The binder covers a surface made mostly of loops, where exposed proline, leucine, methionine and isoleucine side chains lie alongside an acidic patch and a few arginines. This surface belongs to a dinitrogenase iron-molybdenum cofactor biosynthesis domain-containing protein from Desulfovibrionales, and the binder is a 123-residue nanobody.

Target: MERRVLITVAKDEIAPRFDLTTEALLLTISDGGEIVLRKSFLLAYASGDELCDLALSRDIGTIVCGGIEDEYYHYLRWKRIDVIDSVMGPVERVVSRLTEGALKAGDILYDRAMETT

Starting nanobody: EVQLVESGGGLVQAGGSLRLFCAASGFTFSGYQDSWLRQAPGKRREWVAYIRDGGRTNYADSVKDRFTISRDNAKNTVSLQMNSLKPEDTAIYFCARLAFNVVGGSLSQKLYWGQGTQVTVSS

In silico complex, binder last:
């Protein structure tokens, strides 16, 4: 019913690599798209293994991240965790797209129009 | 110094093929991911395909089995082979590169865009 999503972050943006991530954001999203829980986790050092363990221990159904090494991708998929990888952009833009059900792997959520000013 | 330049766009009849190229220059980062995106008039920009520095590729469902992304590391180019083109594929196509680096434990990243190339598929 509710969805639990883990997002790999670097400051206010999606982290470029899963295995270079030290901060993760956990969201619990209702069937109606409401965020009912938002909690940050900090790792002492970057570790893809620790992120996988965190996802399992918190019953994460979906991971949102940047680039991800094949061994982590296939492991998570083998554990029935969906992976929306290669996402780039500000965290809040990504969260918004995620709650709308419109976030896709490879999405780049920076405004290109900002480059024209 | 750092540039991405697209080429290969144009007008093609439905069912036809085009190959887009993205020439990358000036990069000294330790890793990168290259993407093709497109934007049709009045629509949001959408992802088409990506390729990682390990060669792993992925595609949007709407282009899967018709488009192929590839990279030539010797020429530092990324291409998009587009087959079985449909009027719905009409858009400006952009290449983008996310370059990242770890220096002394610090992670840095920067996204680079090409100027875009127009693809028009006539019915």
């Amino acid at each position: 019913m509710e969805r639990r999503v883990l997002i790999t972050v670097a400051k206010d943006e999606i982290a470029p690599r899963f295995d270079l991530t030290t901060e993760a954001l956990l969201l619990t999203i209702s069937d109606g798209g409401e965020i009912v829980l938002r909690k940050s986790f900090l790792l002492a050092y970057a570790s893809g293994d620790e992120l996988c363990d965190l996802a399992l221990s918190r019953d994460i159904g979906t991971i949102v991240c940047g680039g991800i090494e094949d061994e982590y991708y296939h492991y998570l998929r083998w554990k029935r965790i969906d992976v929306i990888d290669s996402v780039m952009g500000p965290v809040e833009r990504v969260v918004s797209r995620l709650t709308e059900g419109a976030l896709k792997a490879g999405d780049i959520l920076y405004d290109r129009a900002m480059e024209t000013t | 110094e750092v540039q991405l330049v697209e080429s290969g766009g144009g007008l093609v009849q439905a069912g036809g093929s085009l190959r887009l190229f993205c020439a990358a220059s000036g990069f000294t980062f330790s890793g990168y991911q290259d993407s093709w995106l497109r934007q049709a008039p009045g629509k949001r920009r959408e992802w088409v395909a990506y390729i990682r520095d390990g060669g792993r590729t992925n595609y949007a469902d709407s282009v899967k089995d018709r488009f192929t992304i590839s990279r030539d590391n010797a020429k530092n180019t990324v291409s998009l082979q587009m087959n079985s083109l449909k009027p719905e594929d009409t858009a400006i196509y952009f290449c983008a590169r996310l370059a990242f680096n770890v220096v002394g434990g610090s992670l840095s990243q920067k996204l680079y865009w090409g100027q875009g190339t127009q693809v028009t598929v006539s019915s």

Residues are numbered sequentially along each chain, not by an antibody scheme. All structures, and all judgments of whether a swap helps or harms binding, come from computation rather than measurement.

## Positions 35 and 98

S35A/L98F appears detrimental to predicted binding compared with the start. The binder's Ser35, in CDR1, only grazes target Met88 and Ile108, while its Leu98, in CDR3, rests against target Pro16 and Met88. The mutant has no reliable pose. A phenyl ring may crowd the leucine's site, but either swap could be responsible.

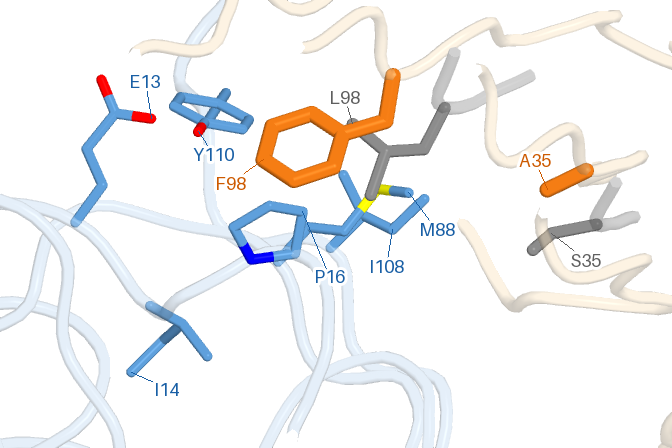
S35A/L98F near target Pro16, Met88 and Ile108, with old side chains gray, new ones orange and target residues blue. Here and below, any dashes link polar atoms that lie close in one sampled model; the discussion ignores those that don't recur across predictions.

## Position 109

With Q109Y in place, the binder is predicted to underperform the start. Gln109 in CDR3 hydrogen-bonds to target Glu13 and the Ile14 backbone, and touches Pro16. The mutant cannot be placed with confidence; tyrosine probably cannot reproduce the bonding geometry of the amide.

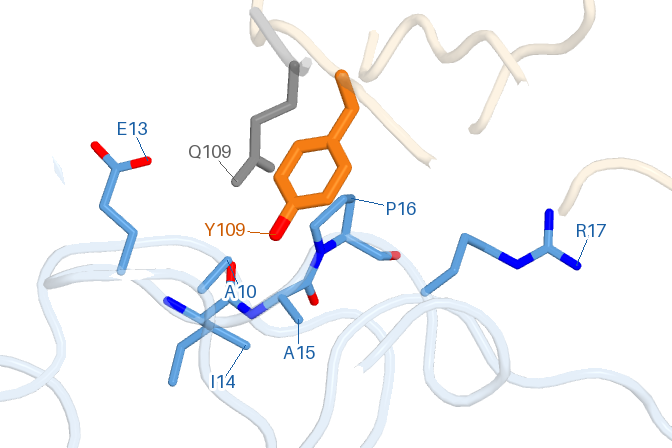
Q109Y, laid onto the earlier pose, beside target Glu13, Ile14 and Pro16.

## Positions 52 and 100

Relative to the start, R52G/F100G seems to disfavor complex formation in the model. Arg52 in CDR2 bonds to the target's Ile68 backbone and pairs with Asp70, though it lies near the like-charged Arg17. Phe100 in CDR3 covers target Pro16, Arg17 and Leu20. Glycine removes both side chains and may loosen both loops, and no dependable pose emerges.

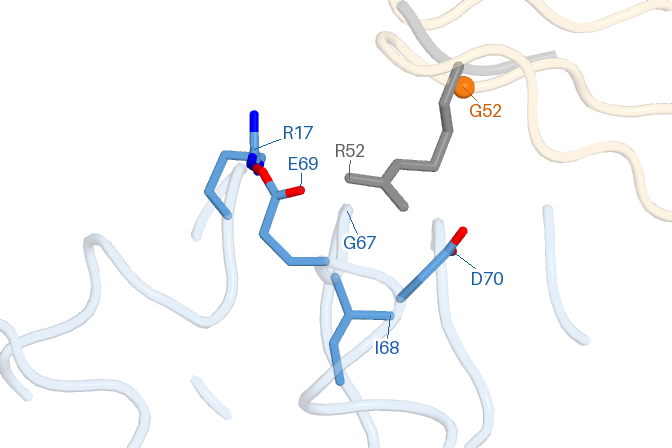
R52G, laid onto the earlier pose, near target Arg17, Ile68 and Asp70.

## Position 33

Q33Y appears harmful to computed binding. Gln33 in CDR1 lies against target Ser86 and hydrogen-bonds to it. A rigid aromatic ring may fit poorly in its place, although the mutant's pose is too uncertain to show this.

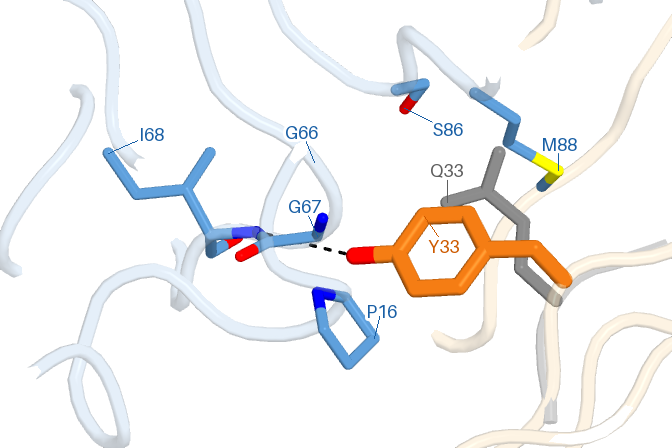
Q33Y among target Gly66, Gly67, Ser86 and Met88.

## Positions 56 and 107

With R56L/L107F in place, the binder is expected to trail the start. Arg56 in CDR2 forms a salt bridge with target Asp70 and leans on Tyr73; Leu107 in CDR3 meets target Pro16 and Leu20. One swap removes a charge and the other adds bulk, and the unresolved complex cannot separate their effects.

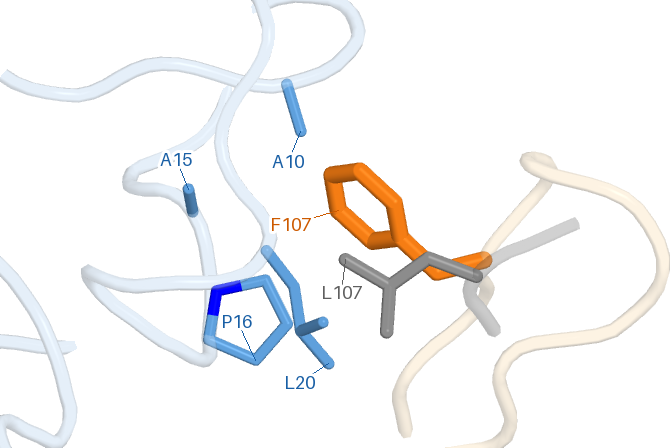
L107F near target Ala10, Pro16 and Leu20.

## Aspartate at 56

Relative to the start, R56D is predicted to disfavor complex formation. No trustworthy pose results, but the likely reason is simple: the binder's salt bridge to target Asp70 gives way to two carboxylates that repel each other.

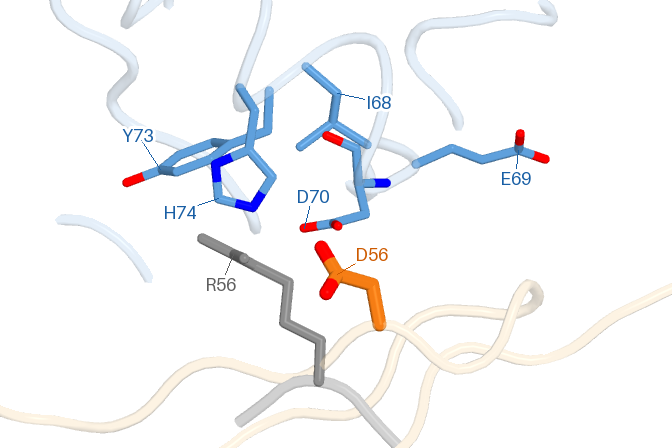
R56D beside target Glu69, Asp70 and Tyr73.

## Positions 98 and 102

L98I/V102L appears detrimental to modelled binding. In CDR3, Leu98 contacts target Pro16 and Met88, and Val102 contacts target Leu20. Both swaps keep the side chains hydrophobic, yet the pose becomes uncertain, which suggests that shape matters at one or both sites.

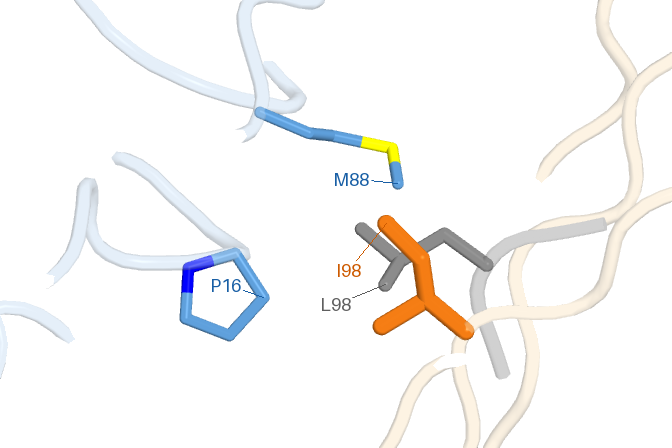
L98I beside target Pro16 and Met88.

## Valine at 98

With L98V in place, the binder underperforms the start in the prediction and finds no convincing pose. Valine is shorter than leucine and branches nearer the backbone, so it may fail to span target Pro16 and Met88.

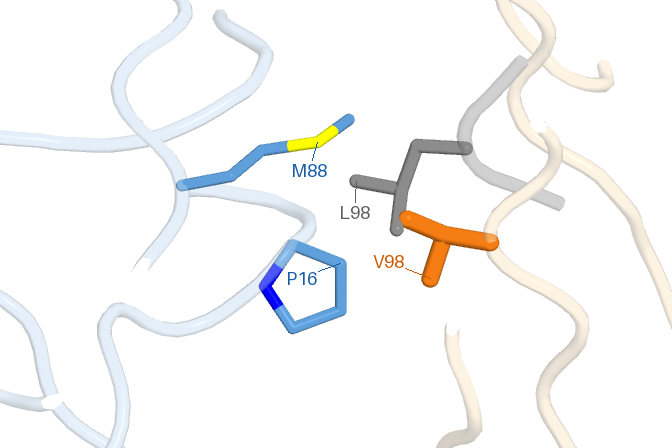
L98V beside target Pro16 and Met88.

## Serine at 54

Relative to the start, G54S seems to favor the computed complex, and this mutant becomes the best design so far. Neither glycine nor serine at this CDR2 position holds a steady target contact, but the binder's Tyr50 gains a hydrogen bond to target Ser86. Serine may act indirectly, by restricting a flexible loop.

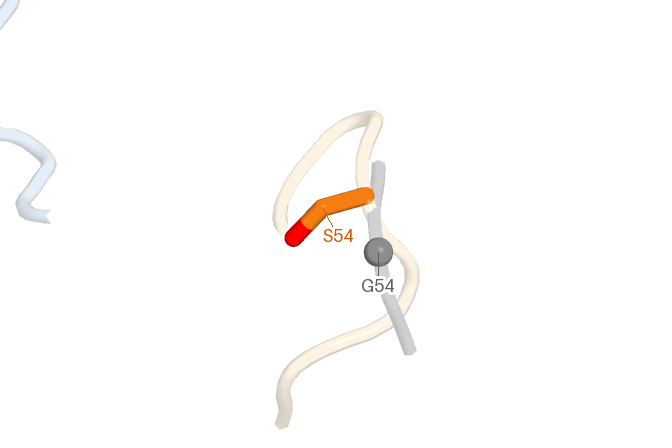
G54S, with no target residue close enough to be drawn.

## Position 96

A96D appears severely detrimental to predicted binding. Ala96, at the base of CDR3, lightly brushes target Ile108, and the aspartate mutant has no reliable pose. Burying a carboxylate beside a hydrocarbon side chain would strip away its water without supplying a partner.

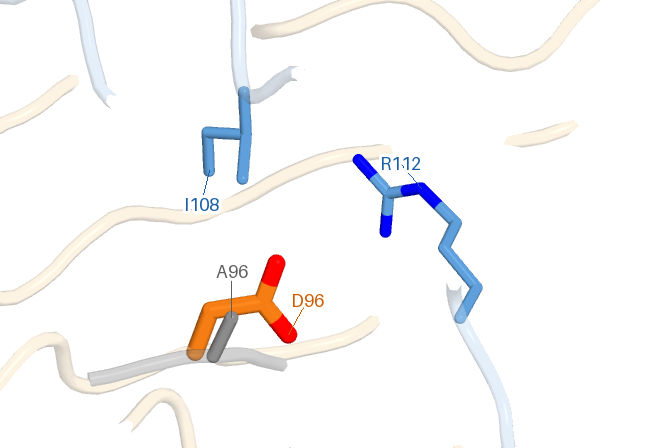
A96D near target Ile108 and Arg112.

## Leucine at 56

With R56L in place, the binder is predicted to fall far behind the best design so far. There, its Arg56 forms salt bridges with target Asp70 and Asp85, bonds to the Ile68 backbone and lies against Tyr73. Leucine can supply none of the polar interactions, which probably explains why no clear pose remains.

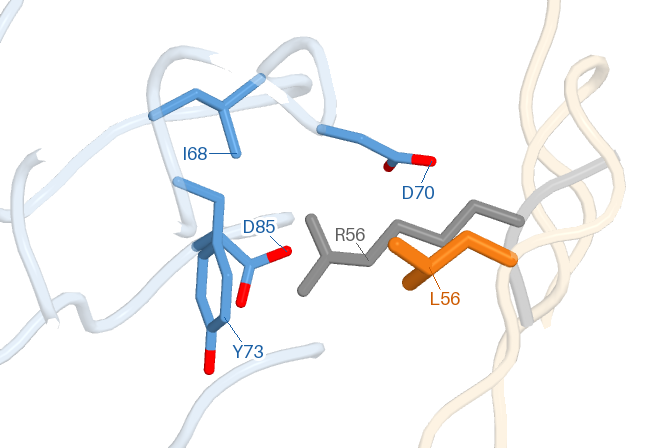
R56L among target Ile68, Asp70, Tyr73 and Asp85.

## Isoleucine at 107

Relative to the best design so far, L107I seems to favor the modelled complex strongly, and it is carried forward with G54S. The binder's Leu107 at this stage touches only target Pro16, whereas isoleucine reaches both Pro16 and Leu20. Branching closer to the backbone may seat it better on this nonpolar patch, though so small a change in contacts hardly explains the size of the gain.

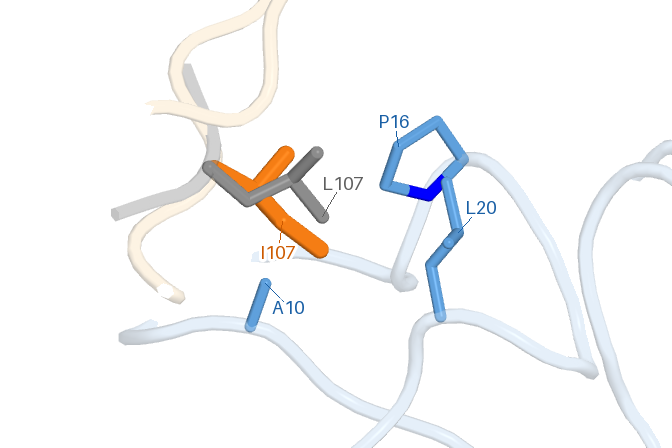
L107I near target Ala10, Pro16 and Leu20.

## Tryptophan at 100

F100W appears unfavorable for predicted binding. Tryptophan covers the same target residues as phenylalanine, Pro16, Arg17 and Leu20, and the binder's Gln109 gains a contact with target Glu13. The larger ring finds no new partner, and the contacts do not explain the loss.

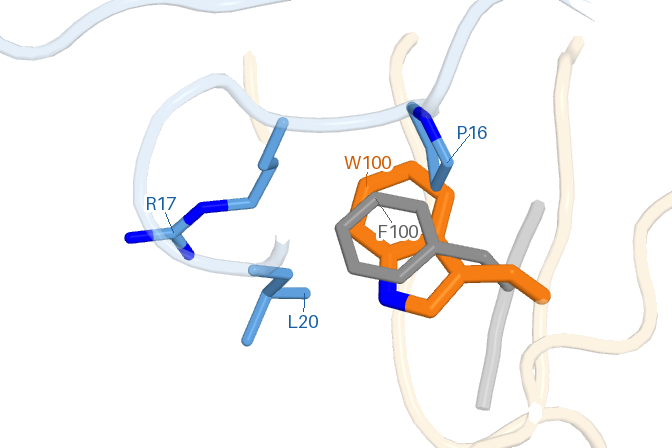
F100W beside target Pro16, Arg17 and Leu20.

## Tryptophan at 33

With Q33W in place, the binder is expected to underperform the best design so far by a wide margin. Tryptophan keeps glutamine's contacts with target Ser86 and Met88 and adds Gly66 and Gly67, but loses the hydrogen bond to Ser86. The binder's Arg52 and Arg56 also lose their packing against target Ile68 and Tyr73, respectively, suggesting that the bulky ring displaces CDR2.

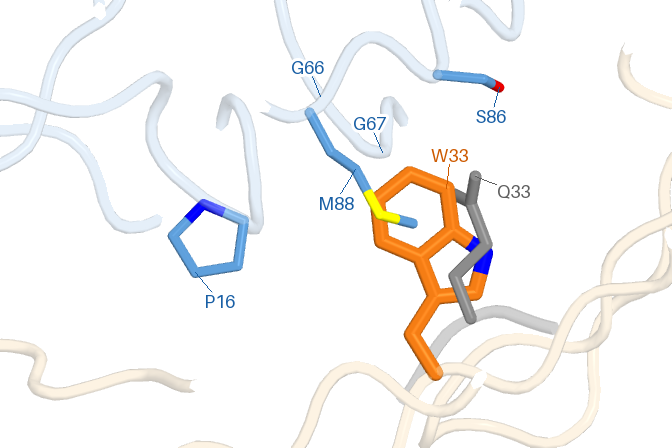
Q33W among target Gly66, Gly67, Ser86 and Met88.

## Positions 52 and 56

Relative to the best design so far, R52H/R56K is computed to disfavor complex formation. Histidine keeps arginine's hold on target Ile68 and adds contacts with Arg17 and Gly67. Lysine stays against target Tyr73 but pairs with Asp85 instead of Asp70. The framework loses contacts from Trp47 to target Ala105 and from Gly114 to target Arg112. Lysine's more limited hydrogen bonding may matter, but neither swap is tested alone.

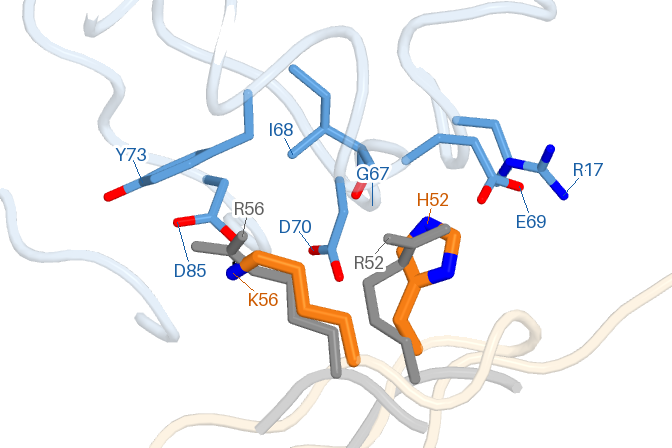
R52H/R56K near target Arg17, Ile68, Asp70 and Asp85.

## Threonine at 54

S54T appears detrimental to modelled binding. Both side chains merely skim target Glu69. Elsewhere, the binder's Arg45 loses its bond to the backbone of target Tyr110, and its Arg52 stops packing against target Ile68. The extra methyl may alter the loop's conformation.

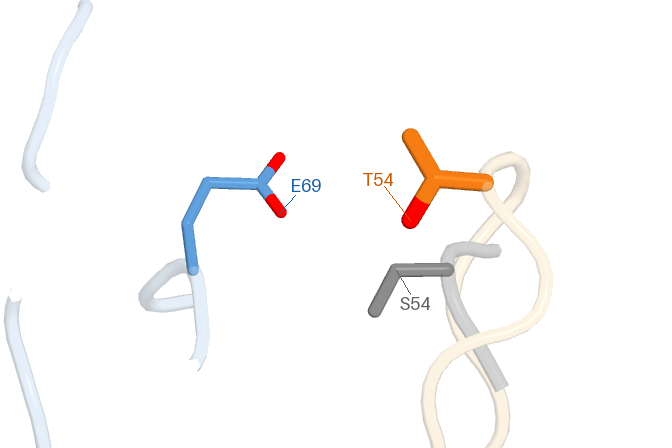
S54T beside target Glu69.

## Isoleucine at 98

With L98I in place, the binder is predicted to do far worse than the best design so far. Isoleucine retains target Met88 but loses Pro16. The binder's Phe100 also comes away from target Pro16 and Leu20, and its Gln33 from target Met88. Leucine's shape seems to support a whole cluster of contacts, consistent with the result for valine.

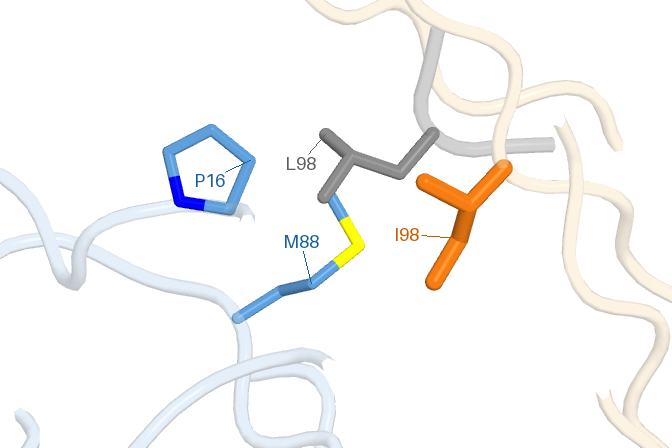
L98I with target Pro16 and Met88.

## Positions 52 and 111

Relative to the best design so far, R52L/L111V seems to favor the predicted complex, and both swaps are kept. The binder's Leu52 trades arginine's contacts with target Ile68 for packing against Arg17 and Gly67. In CDR3, Val111 keeps leucine's contact with target Tyr110 and adds Ile108.

Hydrogen bonds form from the binder's Tyr32 backbone to target Arg17 and from its Ser54 to target Glu69, which its Arg56 now touches too, while its Tyr50 loses the bond to target Ser86. Removing a positive charge near Arg17 may help, but the credit cannot be divided between the swaps.

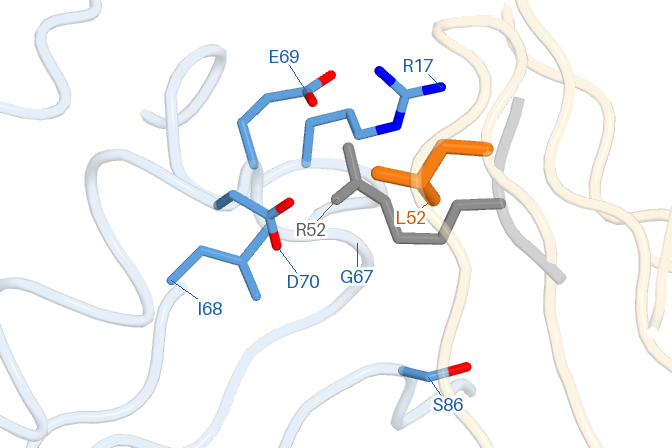
R52L near target Arg17, Gly67 and Ile68.

## Tryptophan at 52

L52W appears harmful to computed binding. Like leucine, tryptophan lies against target Arg17 and Gly67, but the binder's Gln33 and Ser54 lose their hydrogen bonds to target Ser86 and Glu69, respectively. The larger ring may push these neighbors out of position.

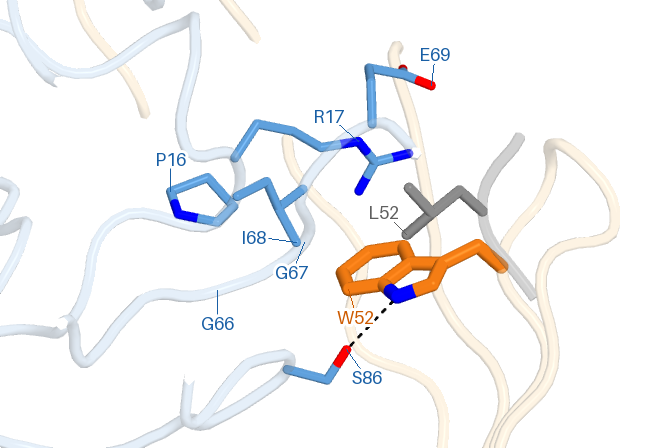
L52W near target Arg17, Gly67, Glu69 and Ser86.

## What the target wants

The best design overall carries R52L/G54S/L107I/V111 as its only differences from the start, the last arising from L111V. It is predicted to bind far better than the start, with a confidently modelled interface.

Final nanobody: EVQLVESGGGLVQAGGSLRLFCAASGFTFSGYQDSWLRQAPGKRREWVAYILDSGRTNYADSVKDRFTISRDNAKNTVSLQMNSLKPEDTAIYFCARLAFNVVGGSISQKVYWGQGTQVTVSS

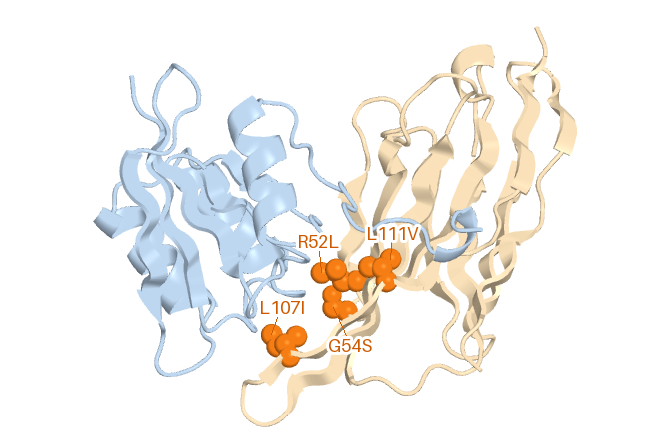
The final complex, with the target pale blue, the binder pale orange and side chains that differ from the start as orange spheres.

The predictions favor closely fitted hydrophobic side chains in CDR3: Leu98 against target Pro16 and Met88, Phe100 over target Pro16, Arg17 and Leu20, and Ile107, which in the final model meets target Ala10 and Pro16. Isomers are not interchangeable, since leucine is preferred at 98 and isoleucine at 107. The binder's Leu37, Val111 and Trp113 cover target Ile108.

On the polar side, the models favor arginine at binder position 56, facing target Asp70 and Asp85, and glutamines at 33 and 109, bonding to target Ser86 and the Ile14 backbone. In CDR2, serine suits 54, and leucine suits 52, at least together with valine at 111. The predictions argue against aromatic rings in place of those glutamines, tryptophan at 52 or 100, a carboxylate at 96, and any loss of the positive charge at 56.